# Mutating a nanobody against a sugar transporter subunit

The target was subunit IIA of the PTS lactose/cellobiose transporter from Bombilactobacillus mellis, and the binder was a nanobody. Every structure and outcome here was computed, and none comes from a binding experiment.

Target sequence: MDNKLITETAMKIIVHAGNARSLFHEIVKNNKQMDQELIINKIKEAEDELLKAHNIQTKLLQTEANGDKIVMTLLLSHAQDTLTEATMEEYVTKLFFNNREKIQ

Starting nanobody: QVKLQESGGGLVQPGESLTLSCAVSVRVIIDFKLGWYRQAPGKQREMVASINDGGSPNYLDSVKGRFTVSRDNTKNTVKLQMNSLKPEDTAIYYCNAVQKFVFEKENYWGQGTQVTVSS

This is the structural model for those sequences.
């Protein structure tokens, strides 16, 4: 896999994972101004973005497992960090809404 | 923590109906598959009905046509309408909730409610 394709792939992961993280953050930060339907719809949008980033990462892993060399770059490392952060944000966001709210 | 509380169990005659209800103690139900399992004495716990977050139900063959599962995401409840009850339906019925994440899932269980259909 050449360096240009690695950079393009890393940027796609960053964009999708970043979009997911931003949506999850917005939901937790602003949930009191959102009704239930809006919360659910924005979570599904964030999960769609997270899935897109994850699918790209999975293809990279499959490419390497099939014997193609992938050179690790700082940008690709950052892409993987961003995906991990977005994955954790999904977990935190869902746990936040799993807690029963007694205060409106 | 996600807590599940069943209600609506009891003693009934064959052919009668019961409605089981389960309250899911969350602020917003997100990505939950909800369902009902049952366990008769000396038998393994078995799935009776489930309903995914999109509202699509699935049933154990022996209850299909007699039982209906439904959910209300506004009230955070899942219900099991049990019609044409038979002695074979006698069991402890458990509410179940499964929440999916990208890499894992979490299972939550209620304490169960007894349904007894007299023979």
């Amino acid at each position: 896999m050449d360096n240009k394709l690695i950079t393009e792939t890393a940027m796609k992961i960053i964009v999708h994972a970043g979009n997911a993280r931003s949506l999850f953050h917005e939901i937790v930060k602003n949930n009191k101004q959102m009704d239930q339907e809006l919360i659910i719809n924005k979570i599904k949008e964030a999960e769609d973005e997270l899935l897109k980033a994850h699918n790209i990462q999975t293809k990279l892993l499959q490419t390497e497992a099939n014997g193609d060399k992938i050179v690790m770059t700082l940008l690709l490392s950052h892409a993987q960090d961003t995906l991990t952060e977005a994955t954790m944000e999904e977990y935190v966001t869902k746990l936040f809404f799993n807690n029963r709210e007694k205060i409106q | 923590q996600v807590k599940l509380q069943e209600s609506g169990g009891g003693l009934v005659q064959p052919g009668e109906s019961l409605t089981l209800s389960c309250a899911v103690s969350v602020r917003v139900i997100i990505d939950f598959k909800l369902g009902w399992y049952r366990q008769a004495p000396g038998k393994q716990r078995e799935m009776v009905a489930s309903i995914n977050d999109g509202g699509s139900p699935n049933y154990l063959d022996s209850v299909k046509g007699r039982f209906t599962v439904s959910r209300d995401n506004t009230k955070n409840t899942v219900k099991l309408q049990m019609n044409s009850l038979k002695p074979e339906d006698t069991a402890i019925y458990y509410c179940n909730a499964v929440q999916k994440f990208v890499f894992e899932k979490e299972n939550y269980w209620g304490q169960g409610t007894q349904v007894t259909v007299s023979s």

Residues are numbered sequentially along each chain, without an antibody numbering scheme. The starting design sat against a mostly helical surface, chiefly through two loops. In CDR1, Arg27, Val28 and Ile30 met a largely hydrophobic patch around the target's Ile39, Ile40 and Phe97, while Asp31 formed a salt bridge with the target's Lys94. In CDR3, Gln99 through Phe103 ran from the target's Asn98, past Lys94, Tyr91 and Glu90, to Leu50 and His54. Asp53 in CDR2 paired with the target's Lys44.

Each mutant was made from the working design, the best one so far, and compared with it.

1. Here's what I29L + N107E did to this binder: it raised predicted affinity. Neither original residue had a steady contact with the target. Afterwards, Leu29 only grazed the target's Ile40, and Glu107 in CDR3 still touched nothing consistently. These contacts explain little of the gain, and neither mutation can take the credit alone. Both entered the working design.

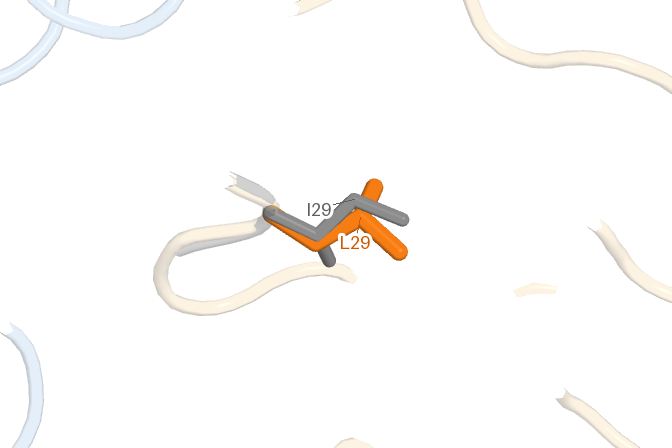
I29L, with no target residue near enough to draw; close-ups show the old side chain in gray, the new one in orange and target residues in blue. Each close-up shows one of several predicted models, with close polar atoms joined by dashes; the text goes by what most predictions agree on, which may be fewer bonds.

2. In the model, V28N + D31L + K105E rendered the binder far less sticky, and no reliable pose emerged. Val28 had rested against the target's Gln36, Ile40 and Phe97, a mostly greasy setting for polar asparagine. Leucine could not replace Asp31's salt bridge to the target's Lys94, and Lys105 had made no lasting contact. Either CDR1 mutation could plausibly have done the damage. All three were dropped.

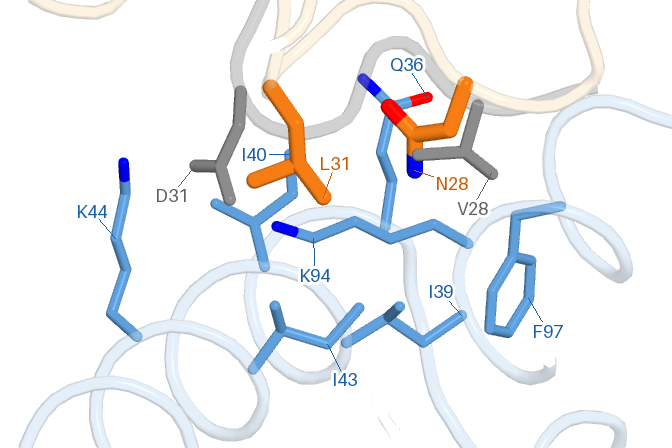
V28N and D31L laid onto the earlier design's pose, near the target's Ile40, Lys94 and Phe97.

3. The computed guess was that V28I + E104S strengthened binding. Ile28 kept valine's contacts, including a backbone hydrogen bond with the target's Phe97, and also reached the target's Ile39. Ser104 gave up glutamate's faint touch on the target's Tyr91. Isoleucine keeps valine's branching and adds a carbon, so it may have filled the patch better, though it was not tested alone. Both mutations were kept.

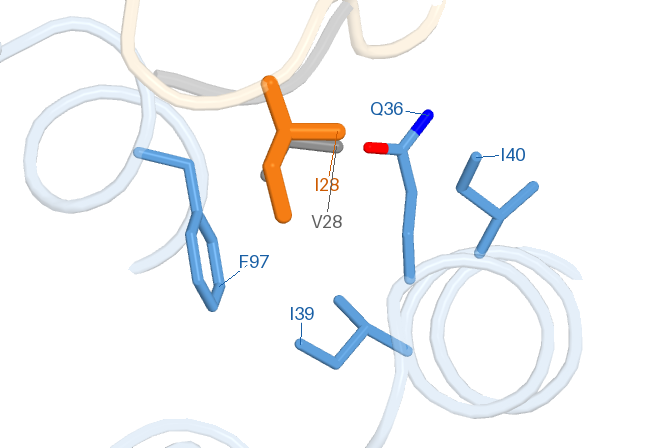
V28I among the target's Gln36, Ile39, Ile40 and Phe97.

4. V26P + R27V lowered predicted affinity. Pro26 still leaned on the target's Asn98, as valine had. Arg27, however, had lain against the target's Phe97 and bonded to its backbone, whereas Val27 met the target's Lys102 instead. The binder's Gln1 gained a hydrogen bond to the target's Asn99, but Ile28 lost both its Ile39 contact and its backbone bond to Phe97. CDR1 seems to have slipped, and the pair was discarded.

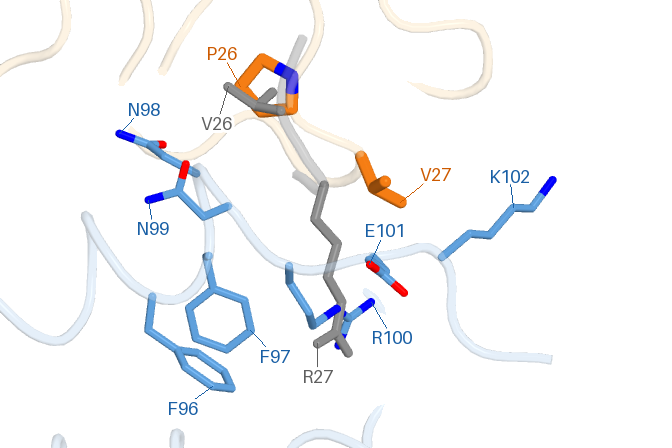
V26P and R27V beside the target's stretch from Phe96 to Lys102.

5. D31L + E106D left the modelled binder far less sticky. Asp31 had sat near the target's like-charged Glu47 while pairing with Lys94. Leu31 removed both interactions and settled against the target's Ile43, and Asp106 newly brushed the target's Tyr91 and Leu95. Despite some new contacts nearby, Ile28 again lost its backbone bond to the target's Phe97. The salt bridge may have been worth more than the added hydrophobic contact. Neither mutation was adopted here.

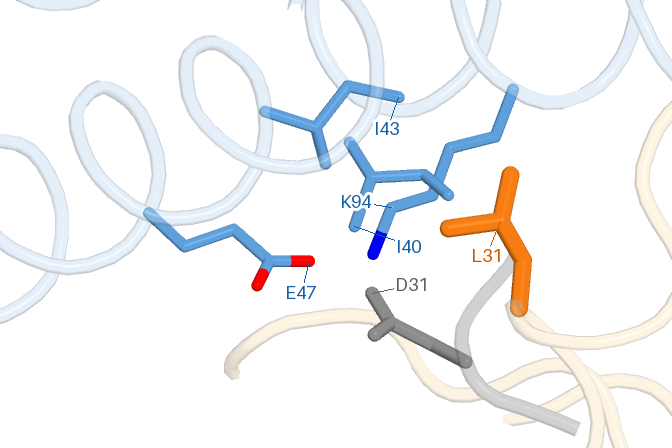
D31L with the target's Ile40, Ile43, Glu47 and Lys94.

6. The forecast for Q99S + F101L + F103Y was much weaker binding. Gln99 had lain along the target's Lys94 and hydrogen-bonded to Asn98, which the shorter serine scarcely reached. Leu101 kept the target's Tyr91 and Lys94 but traded Glu90 for Leu95 and Asn98. Tyr103 held none of phenylalanine's contacts with the target's Leu50, His54 and Thr87. The whole pose shifted, so blame is hard to assign, and the working design stayed as it was.

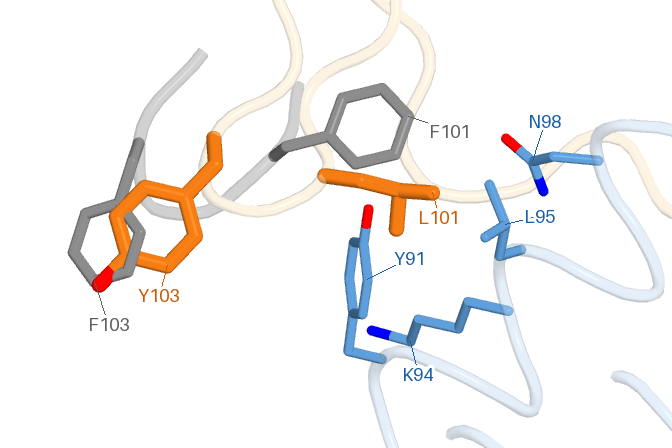
F101L and F103Y, with the old binder laid onto the new pose and the target's Tyr91, Lys94, Leu95 and Asn98 drawn.

7. Here's what I28H did: it sharply lowered predicted affinity and left no trustworthy pose. Ile28 had nestled among the target's Gln36, Ile39, Ile40 and Phe97. Histidine's flat, polar ring probably suited that spot poorly in both shape and chemistry. This mutation came alone, so it points directly to position 28 as sensitive. Isoleucine stayed.

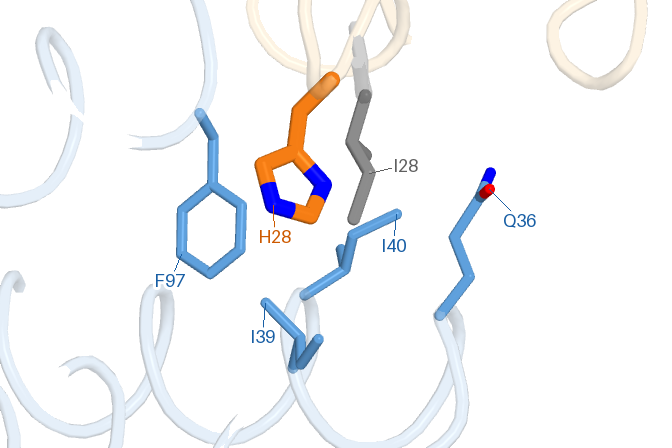
I28H laid onto the earlier design's pose, among the target's Gln36, Ile39, Ile40 and Phe97.

8. In the model, F101S made the binder far less sticky, with no dependable pose. Phe101 had pressed against the target's Glu90, Tyr91 and Lys94. Even charged residues offer carbon-rich stems for a ring to lie on, and small, polar serine presumably left that surface uncovered. Phenylalanine was retained.

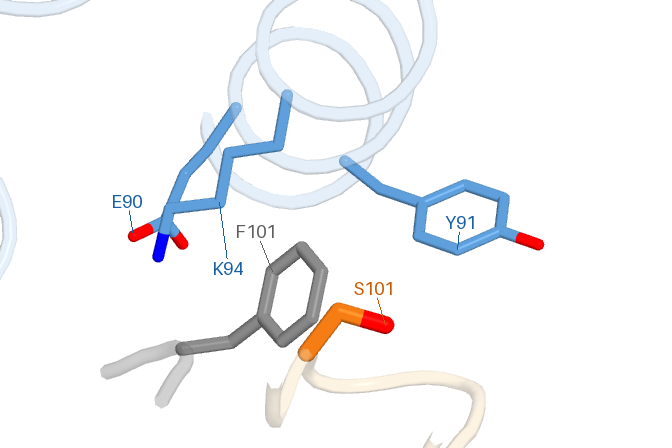
F101S beside the target's Glu90, Tyr91 and Lys94.

9. The computed guess was that D31H + F101P + F103D greatly weakened binding, and the pose could not be placed with confidence. The mutant gave up the acid that paired with the target's Lys94, the ring against its Tyr91 and the ring against its Leu50 and His54. Losing Phe101 had been damaging by itself, so this result says little about the other positions. Nothing was carried forward.

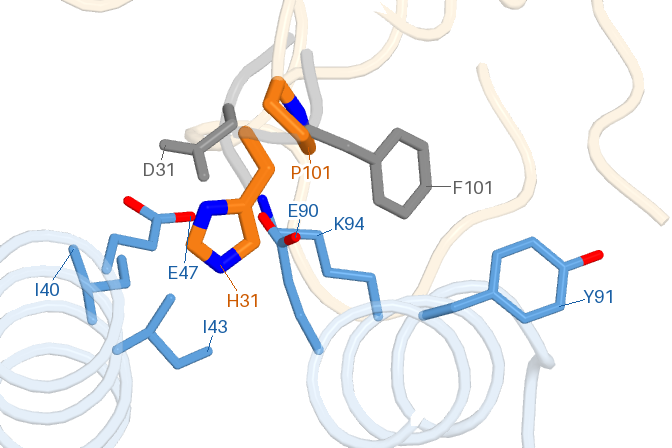
D31H and F101P laid onto the earlier design's pose, near the target's Glu47, Glu90, Tyr91 and Lys94.

10. F103P + E107D cut predicted affinity steeply and gave no credible pose. Phe103 had covered the target's Leu50, His54 and Thr87, while Glu107 had no steady partner. Proline has little reach and restricts the backbone, which makes it the likelier culprit, although the two were not separated. Both were set aside.

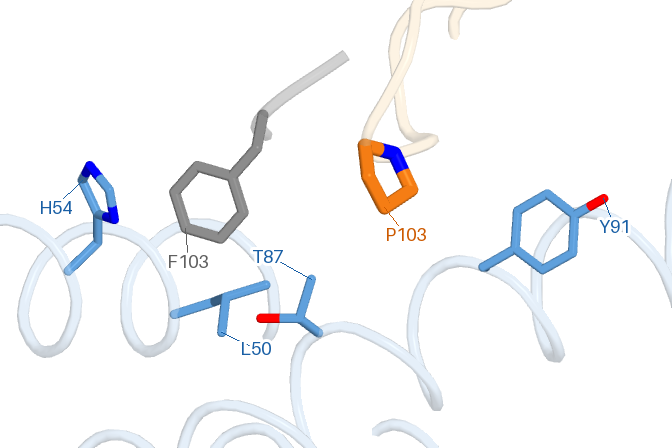
F103P laid onto the earlier design's pose, near the target's Leu50, His54, Thr87 and Tyr91.

11. F103M rendered the modelled binder stickier. Of the target residues that phenylalanine had met, Leu50, His54 and Thr87, methionine kept only His54. The contacts therefore do not explain the gain, though a flexible hydrophobic chain may have let the loop settle more comfortably. An aromatic ring was evidently not required here, and Met103 joined the working design.

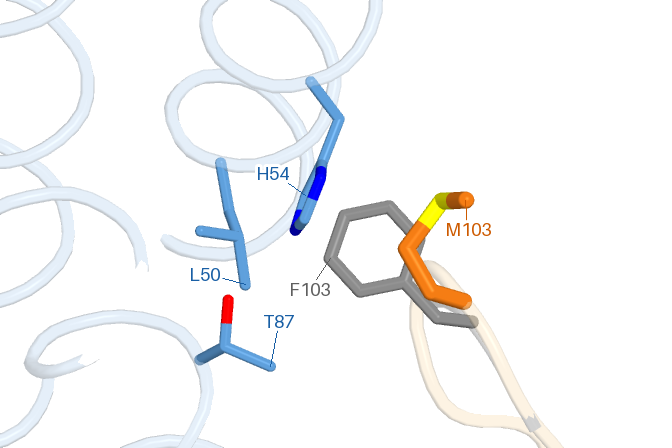
F103M with the target's Leu50, His54 and Thr87.

12. The forecast for K33T + S104G + E106D was stronger binding. Positions 33 and 104 had no steady target contact before or after, and Asp106 lost glutamate's light touch on the target's Tyr91. Any benefit was presumably indirect, perhaps through loop shape or overall charge. All three were kept. E106D had also appeared in mutant 5, so its presence here strengthens the suspicion that D31L caused that loss.

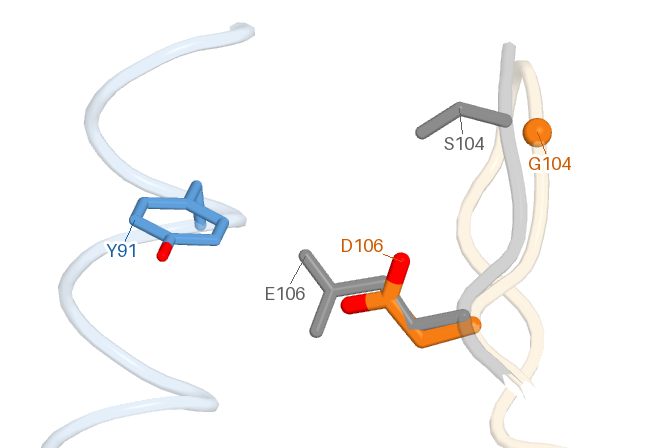
S104G and E106D, with the target's Tyr91.

13. Here's what I30L + M103P did: it greatly lowered predicted affinity, leaving the pose unresolved. Ile30 had fitted against the target's Ile43, Lys94 and Phe97, and Met103 against His54. Leucine branches differently from isoleucine and may have fitted less well. However, proline at 103 had already featured in one large drop, so Leu30 cannot be judged separately. Neither was kept.

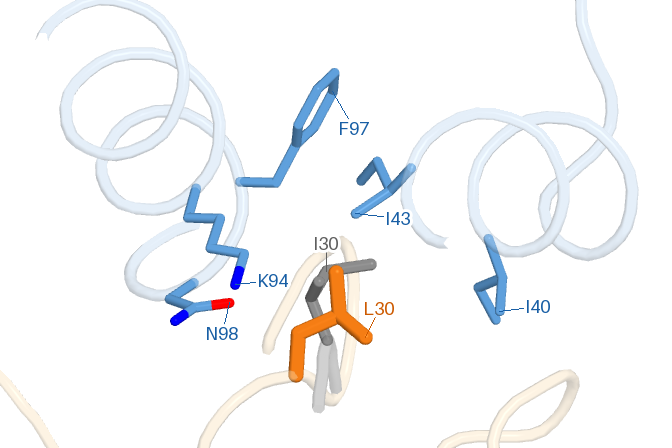
I30L among the target's Ile40, Ile43, Lys94, Phe97 and Asn98.

14. In the model, R27W + Q99W made the binder far less sticky. Trp27 touched the target's Ile39, Phe97 and Glu101 and made new hydrogen bonds, but lacked arginine's bonds to Asn31 and the Phe97 backbone. Trp99 spread over the target's Lys94, Leu95 and Asn98 without glutamine's hydrogen bond to Asn98. Ile28 also lost its backbone bond to the target's Phe97. The bulky rings seem to have added contact at the expense of alignment, and both were rejected.

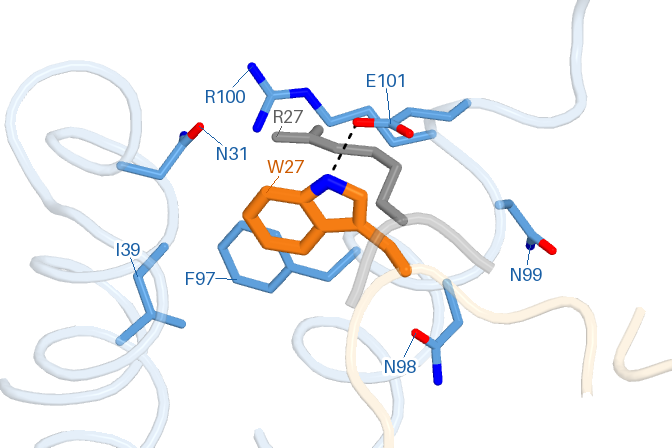
R27W near the target's Asn31, Ile39, Phe97 and Glu101.

15. The computed guess was that D31S + Q99T weakened binding by a wide margin. In the working design, Asp31 now formed salt bridges with both Lys44 and Lys94 of the target. Neutral Ser31 merely skimmed the target's Glu47 and Lys94, and Thr99 hardly reached Lys94 and lost the bond to Asn98. Ile28's backbone bond went too. Small polar groups apparently could not stand in for the original charge and reach, so neither was adopted.

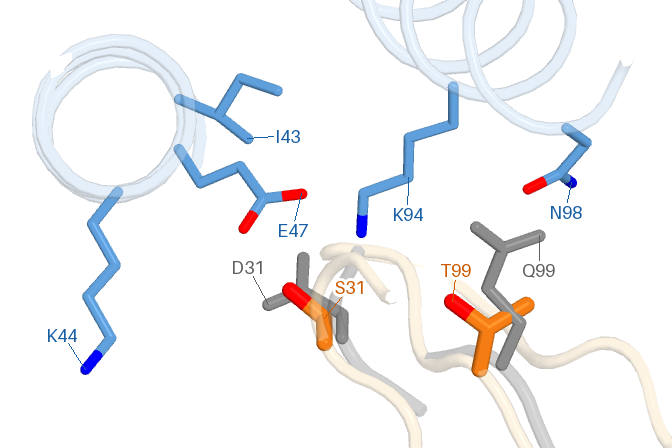
D31S and Q99T, with the target's Lys44, Glu47, Lys94 and Asn98.

16. I28S lowered predicted affinity drastically, and no convincing pose remained. Serine is too small and polar to reproduce isoleucine's fit against the target's Ile39, Ile40 and Phe97. Together with the histidine and asparagine mutants, this suggests that position 28 needs a hydrophobic side chain. The working design was unchanged.

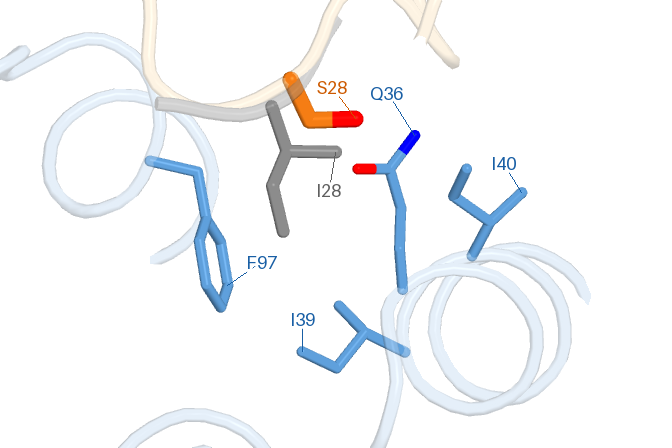
I28S laid onto the earlier design's pose, among the target's Gln36, Ile39, Ile40 and Phe97.

The best design overall was mutant 12, carrying V28I + I29L + K33T + F103M + S104G + E106D + N107E. Its predicted binding was far better than the starting design's, and its interface was modelled with confidence.

Final nanobody: QVKLQESGGGLVQPGESLTLSCAVSVRILIDFTLGWYRQAPGKQREMVASINDGGSPNYLDSVKGRFTVSRDNTKNTVKLQMNSLKPEDTAIYYCNAVQKFVMGKDEYWGQGTQVTVSS

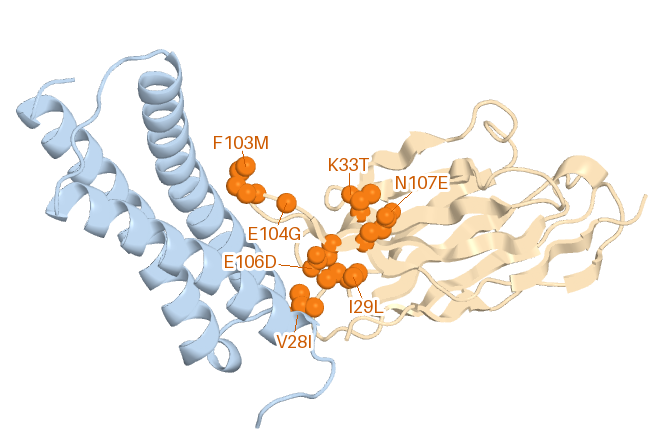
The final complex, with the target in pale blue, the binder in pale orange and side chains that differ from the start as orange spheres.

For this target, the predictions favor a branched hydrophobic residue at binder position 28, best seen with isoleucine, against the target's Ile39, Ile40 and Phe97. They also favor Phe101 over the target's Glu90, Tyr91 and Lys94, and flexible Met103 beside its His54. These three positions have the support of single mutations. Evidence from combined mutations favors an acid at 31 for the target's Lys44 and Lys94, Gln99 reaching its Asn98, and Arg27 and Ile30 flanking its Phe97.

The predictions argue against polar residues at 28, a small side chain at 101, proline at 103, losing the charge at 31, and paired tryptophans at 27 and 99. Above all, they favor keeping CDR1's backbone bonded to the target's Phe97, since extra contacts elsewhere never made up for losing that alignment.